# Substitutions in a minibinder against a gamma-glutamylcyclotransferase family protein

The binder covers a surface of loops and short helices, bearing aromatic, aliphatic and charged side chains, on a gamma-glutamylcyclotransferase family protein from Piscirickettsiaceae. All structures and binding outcomes here come from computation, not measurement.

Target sequence: MGRVFVYGSLMRGGEGHYLLARARYLGEARTCEPYFLHTGWRWPLLIDEAPDALKASICGELYGVSQTLLRQLDAFEDEGTLYARRQIRVCTKMGEQAAWCWFARDKRLIAAALRTPRPAWAADRRCQKFRV

Starting binder, 66 residues: MSDKEFVRQLFRSFMRKAGLPAREAAPLFVAKLRKMFTEEEYERYREILKEVAPEEAAEEERRRAA

Predicted complex (target, then binder):
Amino acid sequence: MGRVFVYGSLMRGGEGHYLLARARYLGEARTCEPYFLHTGWRWPLLIDEAPDALKASICGELYGVSQTLLRQLDAFEDEGTLYARRQIRVCTKMGEQAAWCWFARDKRLIAAALRTPRPAWAADRRCQKFRV
Amino acid sequence: MSDKEFVRQLFRSFMRKAGLPAREAAPLFVAKLRKMFTEEEYERYREILKEVAPEEAAEEERRRAA
């Protein structure tokens, strides 16, 4: 069905990367729009419902996936409950592309993340990246 | 969703990502709740977990028997 952008445990070296064994690696990418990447807990949360001051472009990886694999990733990412999958625009060497990406959705989860934000570091970083 | 369902979904997510059954996961999840939430929220969610964790353990037992 399409492309997925991953920024956390699904990336190479992450605990969930094995789920992408049958995916096609398409390279490194970054989000064209800024988002808040919370990295204060063991797993990252990507949040759009955050103050602009906390948002930055997010570095990650782009994969081609079948519809079957996409459904498996939805289950892994708690789609429909804690998280929601949405289309975003990502920037690659080949230009701007649309990709699926999982965002935190639950208000309690988002509120908890915002009380303990990891501030954007160094203004000279091109994008923020979760350290796997 | 209700507070109970929220705690259940978060606990399920923790168990899946940690690769642990409910009985082993519960004490570790309590520590996680303390880090994530205010003292008032933590107290409420921990109390709810006392109900949720046994329910999840029972669900695991049913799936194993099937």

Initially, the binder's first helix lies along target Phe76, Asp78, Leu82 and Trp43. The end of its second helix meets target Trp41, and the following loop and third helix reach target Ala112 and Arg115. Each trial alters the current lead, the best design so far.

Trial 1. The predicted consequence of Phe6Met is weakened binding. In the binder's first helix, Phe6 rests against target Leu82, Asp106 and Arg108. The methionine variant has no reliable pose, perhaps because a flexible chain cannot replace the broad, flat ring.

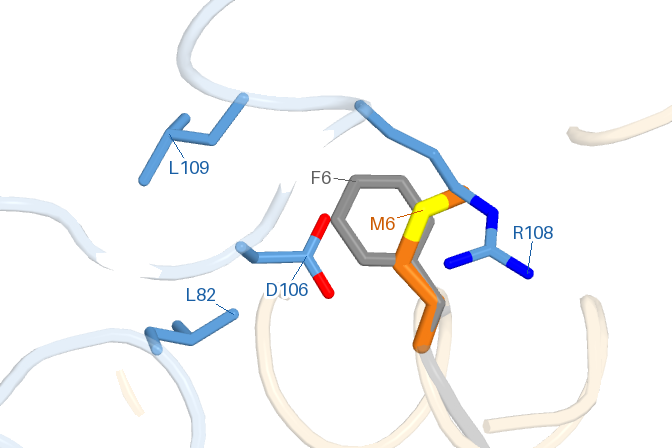
Phe6Met, overlaid on the earlier pose, with the old side chain in gray, the new in orange, and target Leu82, Asp106, Arg108 and Leu109 in blue. The close-ups each come from a single predicted structure, whose polar contacts are dashed; only those that persist from model to model count as bonds in the text.

Trial 2. Predicted binding with Ser13Gly worsens. Binder Ser13, in the first helix, hydrogen-bonds to target Asp78. Glycine has no side chain to make that bond and may also loosen the helix; the resulting pose is uncertain.

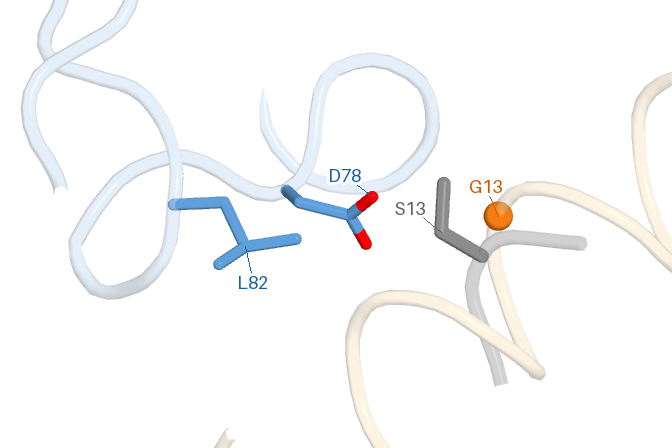
Ser13Gly with target Asp78 and Leu82.

Trial 3. Modelled binding under Ser13Pro is impaired. Proline likewise removes the hydroxyl that engages target Asp78, and probably distorts the helix because it lacks a backbone amide hydrogen. No dependable complex emerges.

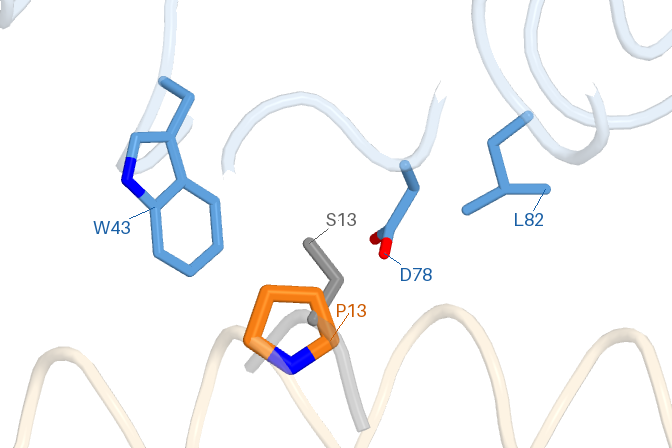
Ser13Pro with target Trp43, Asp78 and Leu82.

Trial 4. Tyr45Met lowers predicted binding relative to the current lead. Tyr45, in the binder's third helix, only grazes target Arg108, yet the variant cannot be placed with confidence. So slight a contact does not explain the loss; the ring may support the binder's own fold.

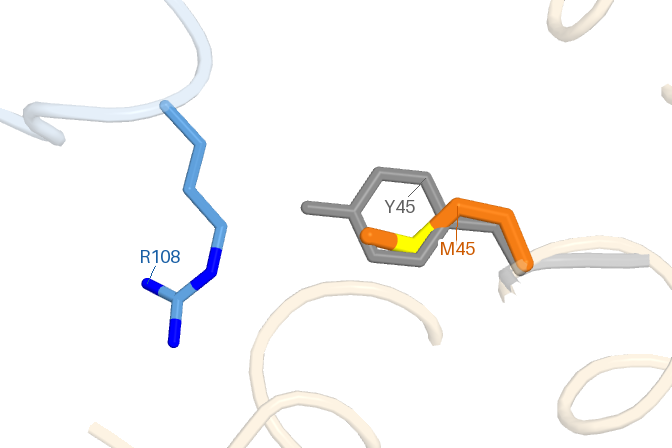
Tyr45Met, overlaid on the earlier pose, with target Arg108.

Trial 5. Ser2Ala is predicted to be roughly neutral for binding. Either residue in the binder's N-terminal loop just brushes target Arg108, suggesting that the hydroxyl matters little. Binder Lys17 gains contact with target Trp43 and a salt bridge to Glu77, without a net benefit. The starting design remains the current lead.

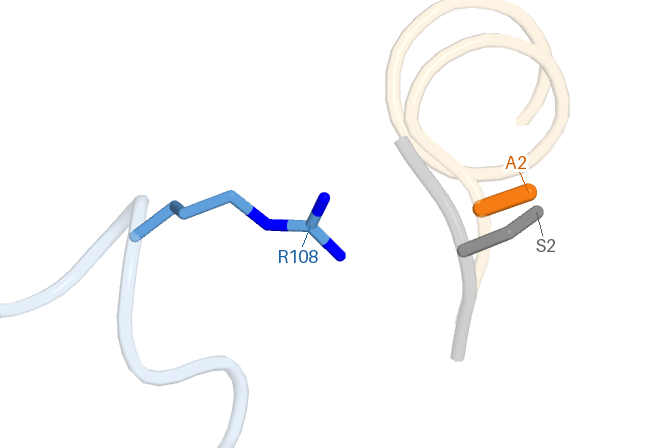
Ser2Ala with target Arg108.

Trial 6. Glu41Arg seems to hurt modelled binding. Glu41, in the binder's third helix, forms a salt bridge with target Arg115. Reversing the charge removes that attraction and probably adds repulsion, and the variant has no well-defined pose.

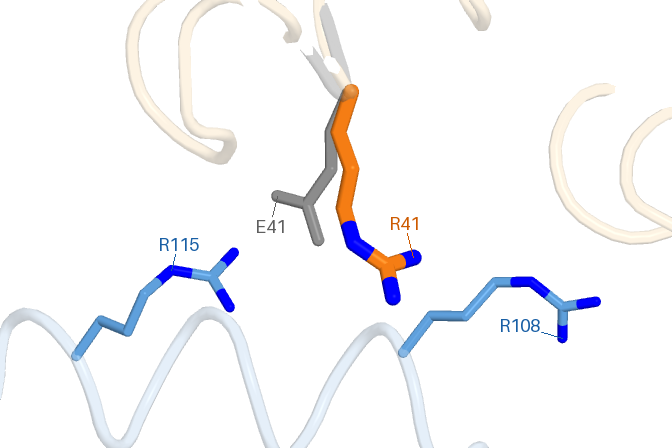
Glu41Arg, overlaid on the earlier pose, with target Arg108 and Arg115.

Trial 7. The computed consequence of Arg16Gln is weaker binding. From the first helix, binder Arg16 lies against target Phe76, hydrogen-bonds to its backbone and forms a salt bridge with Asp78. Shorter, uncharged glutamine is unlikely to fill all these roles, and its variant docks without confidence.

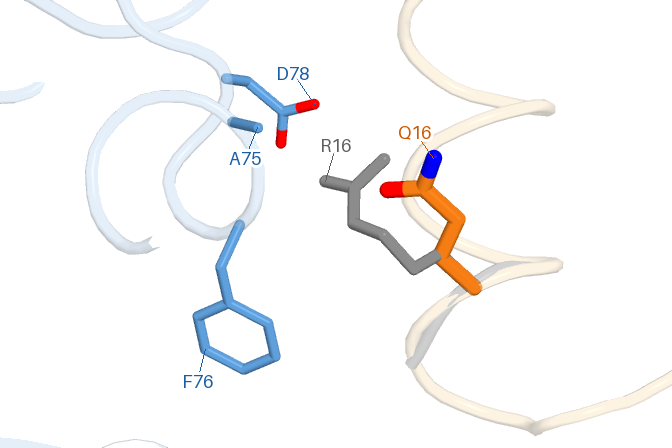
Arg16Gln, overlaid on the earlier pose, with target Ala75, Phe76 and Asp78.

Trial 8. Predicted binding with Glu41Lys worsens, and the pose is again unreliable. Like arginine, lysine puts a positive charge where glutamate pairs with target Arg115, supporting the inference that this salt bridge matters.

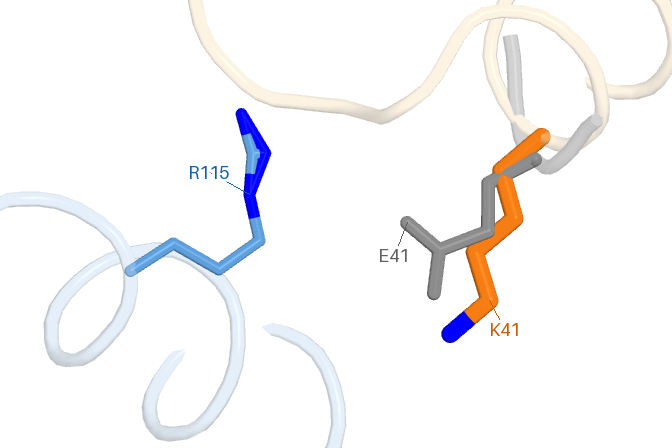
Glu41Lys with target Arg115.

Trial 9. Modelled binding under Met36Glu is improved. At the end of the binder's second helix, methionine's contact with target Trp41 gives way to hydrogen bonds with target His38 and Thr116, suggesting that this spot suits a polar group. Binder Lys17 also gains a salt bridge to target Glu77, while binder Gln9 leaves target Thr81. This variant becomes the current lead.

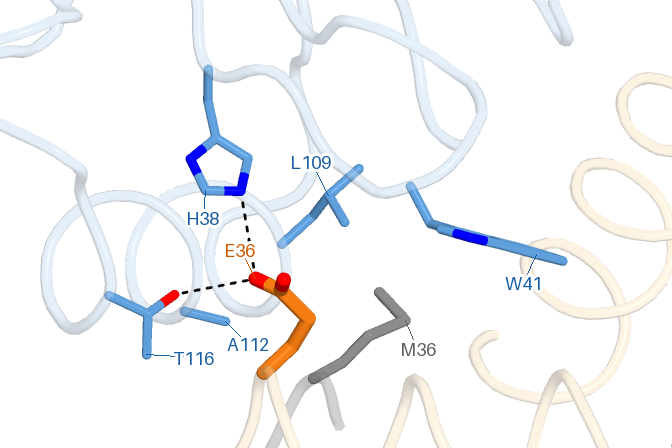
Met36Glu with target His38, Trp41, Leu109, Ala112 and Thr116.

Trial 10. Leu10Asn brings predicted binding far below that of the current lead. Binder Leu10, in the first helix, sits against target Leu82. A polar amide probably suits this hydrophobic contact poorly, and no trustworthy pose is found.

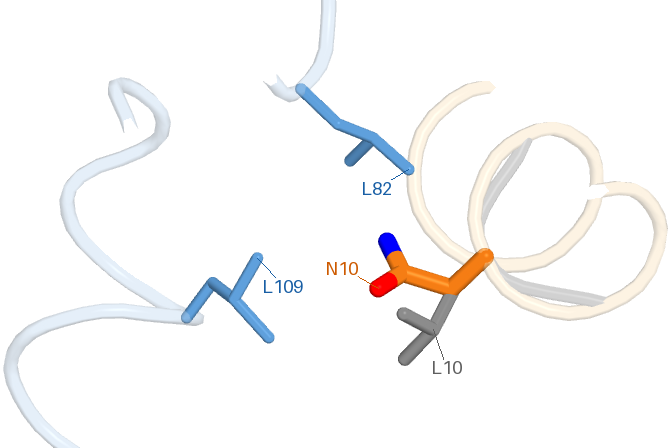
Leu10Asn, overlaid on the earlier pose, with target Leu82 and Leu109.

Trial 11. Phe6Tyr is predicted to be strongly detrimental to binding, leaving the binder's placement uncertain. Tyrosine keeps the ring that meets target Leu82, Asp106 and Arg108, but its hydroxyl may not fit there. Together with the methionine result, this suggests a site closely matched to phenylalanine.

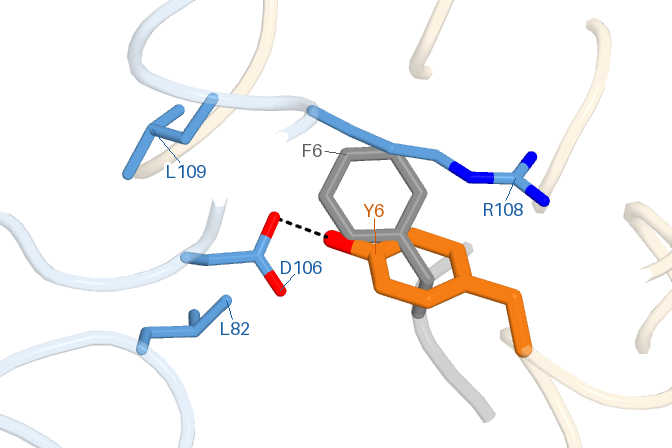
Phe6Tyr with target Leu82, Asp106, Arg108 and Leu109.

Trial 12. Glu36Gln seems to help modelled binding. The hydrogen bonds to target His38 and Thr116 give way to renewed contact with Trp41. Binder Gln9 returns to target Thr81, and binder Lys17 loses its bridge to target Glu77. Methionine also touches Trp41, so that contact alone does not explain the gain; a neutral polar tip may be the advantage. Gln36 is carried forward.

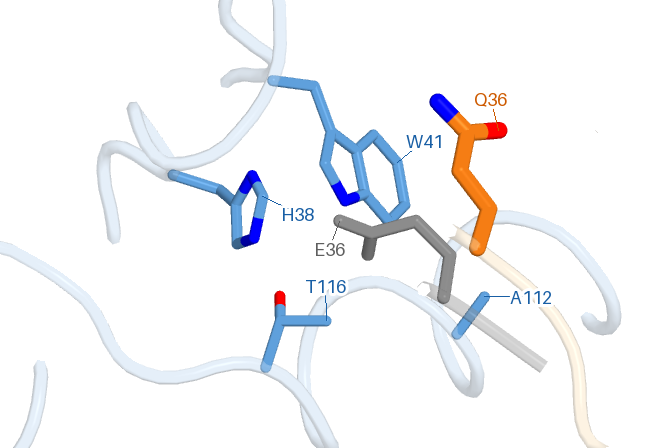
Glu36Gln with target His38, Trp41, Ala112 and Thr116.

Trial 13. The predicted consequence of Phe37Tyr is greatly weakened binding. Phe37, in the loop after the binder's second helix, rests on target Ala112. The added hydroxyl may crowd this nonpolar contact or be buried without a partner, and the model finds no convincing pose.

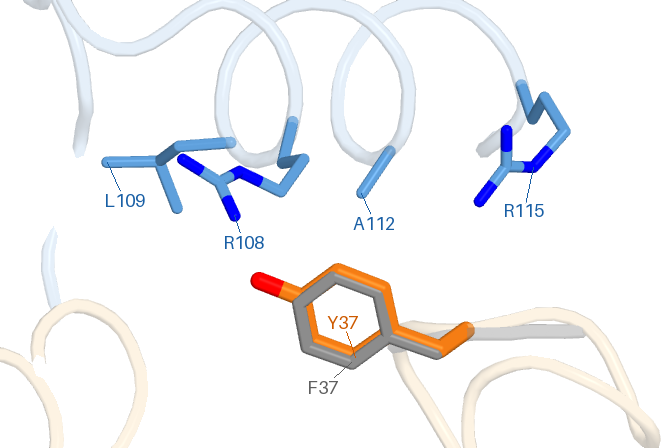
Phe37Tyr, overlaid on the earlier pose, with target Arg108, Leu109, Ala112 and Arg115.

Trial 14. Computed binding with Phe37Leu worsens sharply, again without a reliable pose. Leucine is nonpolar but smaller and branched, so the contact at target Ala112 appears to require phenylalanine's shape as well as its hydrophobicity.

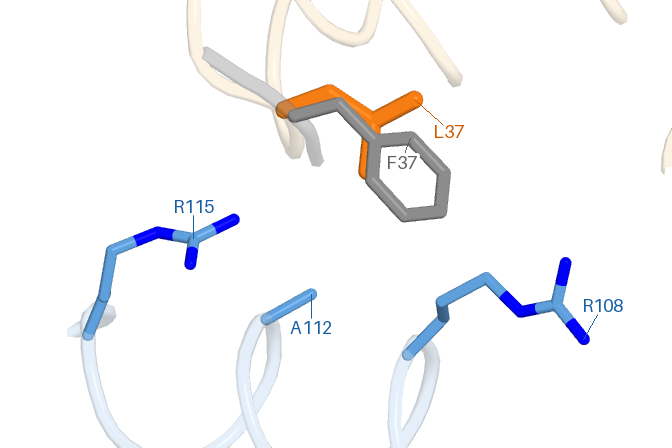
Phe37Leu, overlaid on the earlier pose, with target Arg108, Ala112 and Arg115.

Trial 15. Modelled binding under Glu41Pro is severely impaired, and the docking is uncertain. Proline may disturb the binder's third helix. Like arginine and lysine, it also removes the carboxylate facing target Arg115, a plausible common cause.

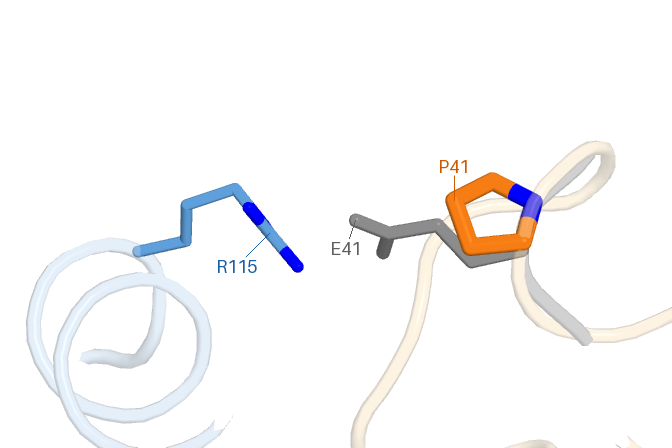
Glu41Pro, overlaid on the earlier pose, with target Arg115.

Trial 16. Leu10Asp puts predicted binding far below that of the current lead, with no dependable pose. Binder Leu10 now only skims target Leu82 and Leu109, so direct contacts hardly account for the size of the loss. Aspartate, like asparagine, may be costly in these nonpolar surroundings and supports a helix less well.

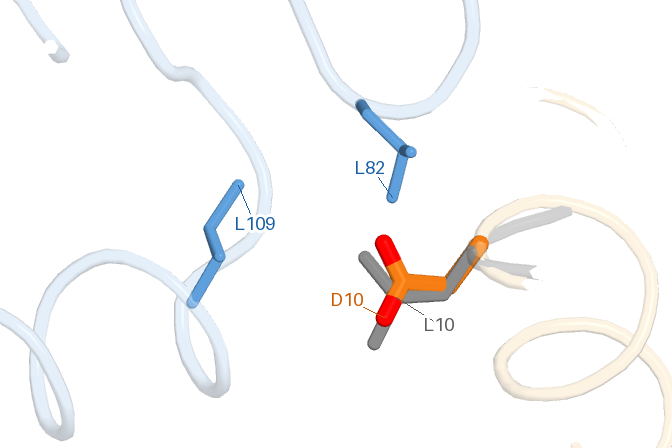
Leu10Asp, overlaid on the earlier pose, with target Leu82 and Leu109.

Trial 17. Ser13Arg is predicted to be beneficial for binding. Serine offers a hydrogen bond to target Asp78, whereas arginine forms salt bridges with Glu77 and Asp78, hydrogen-bonds to the Glu77 backbone and lies against Trp43, Leu82 and Tyr83. Its length and charge appear to suit an acidic site with hydrophobic walls. Binder Leu10 now meets target Trp41 and Trp43, and binder Met1 replaces Gln9 against target Thr81. This variant becomes the current lead.

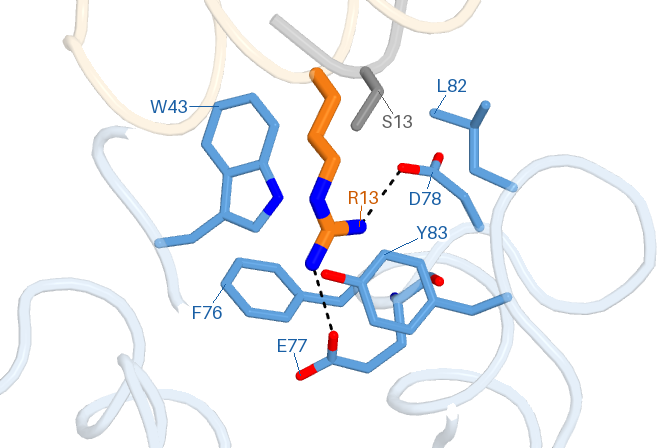
Ser13Arg with target Trp43, Phe76, Glu77, Asp78, Leu82 and Tyr83.

Trial 18. Leu10Arg seems to hurt modelled binding badly, and no pose can be assigned with confidence. It replaces a compact hydrophobic group against target Trp41 and Trp43 with a long, charged one. As with asparagine and aspartate, polarity is the likely problem.

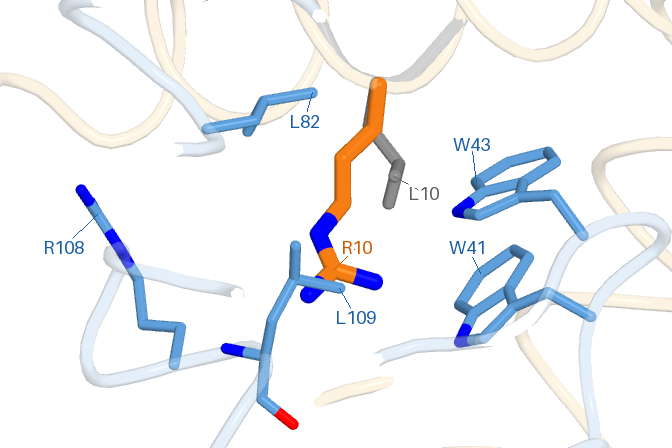
Leu10Arg, overlaid on the earlier pose, with target Trp41, Trp43, Leu82, Arg108 and Leu109.

The best design is that of trial 17, which differs from the start by Ser13Arg/Met36Gln. Its interface is modelled with confidence, and its predicted binding is far better than the starting design's.

Final binder: MSDKEFVRQLFRRFMRKAGLPAREAAPLFVAKLRKQFTEEEYERYREILKEVAPEEAAEEERRRAA

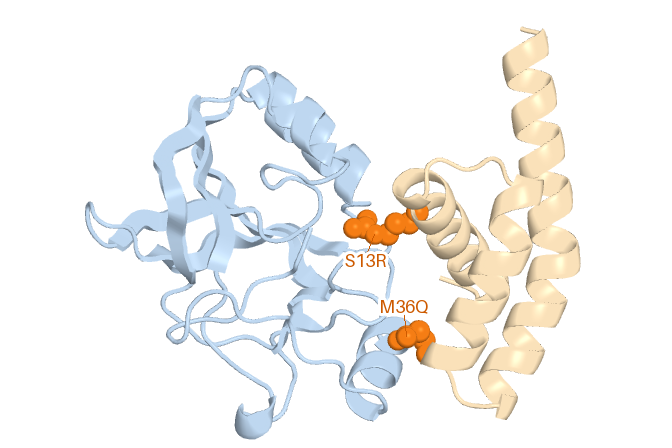
The final complex, with the target in pale blue, the binder in pale orange and the side chains changed by Ser13Arg/Met36Gln as orange spheres.

On this target, the predictions favor complementary charges around closely fitted hydrophobic contacts. The acidic patch at target Glu77 and Asp78 suits long, positive side chains at binder positions 13 and 16, and target Arg115 suits glutamate at binder position 41. Phenylalanine is preferred at position 6, against target Leu82 and Arg108, and at position 37, against target Trp41 and Ala112. Leucine is preferred at position 10, beside target Trp41 and Trp43. At position 36, the best residue tried is glutamine, which in the final model touches target Trp41 and hydrogen-bonds to the Gly40 backbone.

The predictions disfavor polar or charged residues at binder position 10, glycine or proline at 13, glutamine at 16, and positive charge or proline at 41. They also argue against even conservative replacement of Phe6 or Phe37, and against methionine in place of Tyr45, despite that residue's slight contact with the target.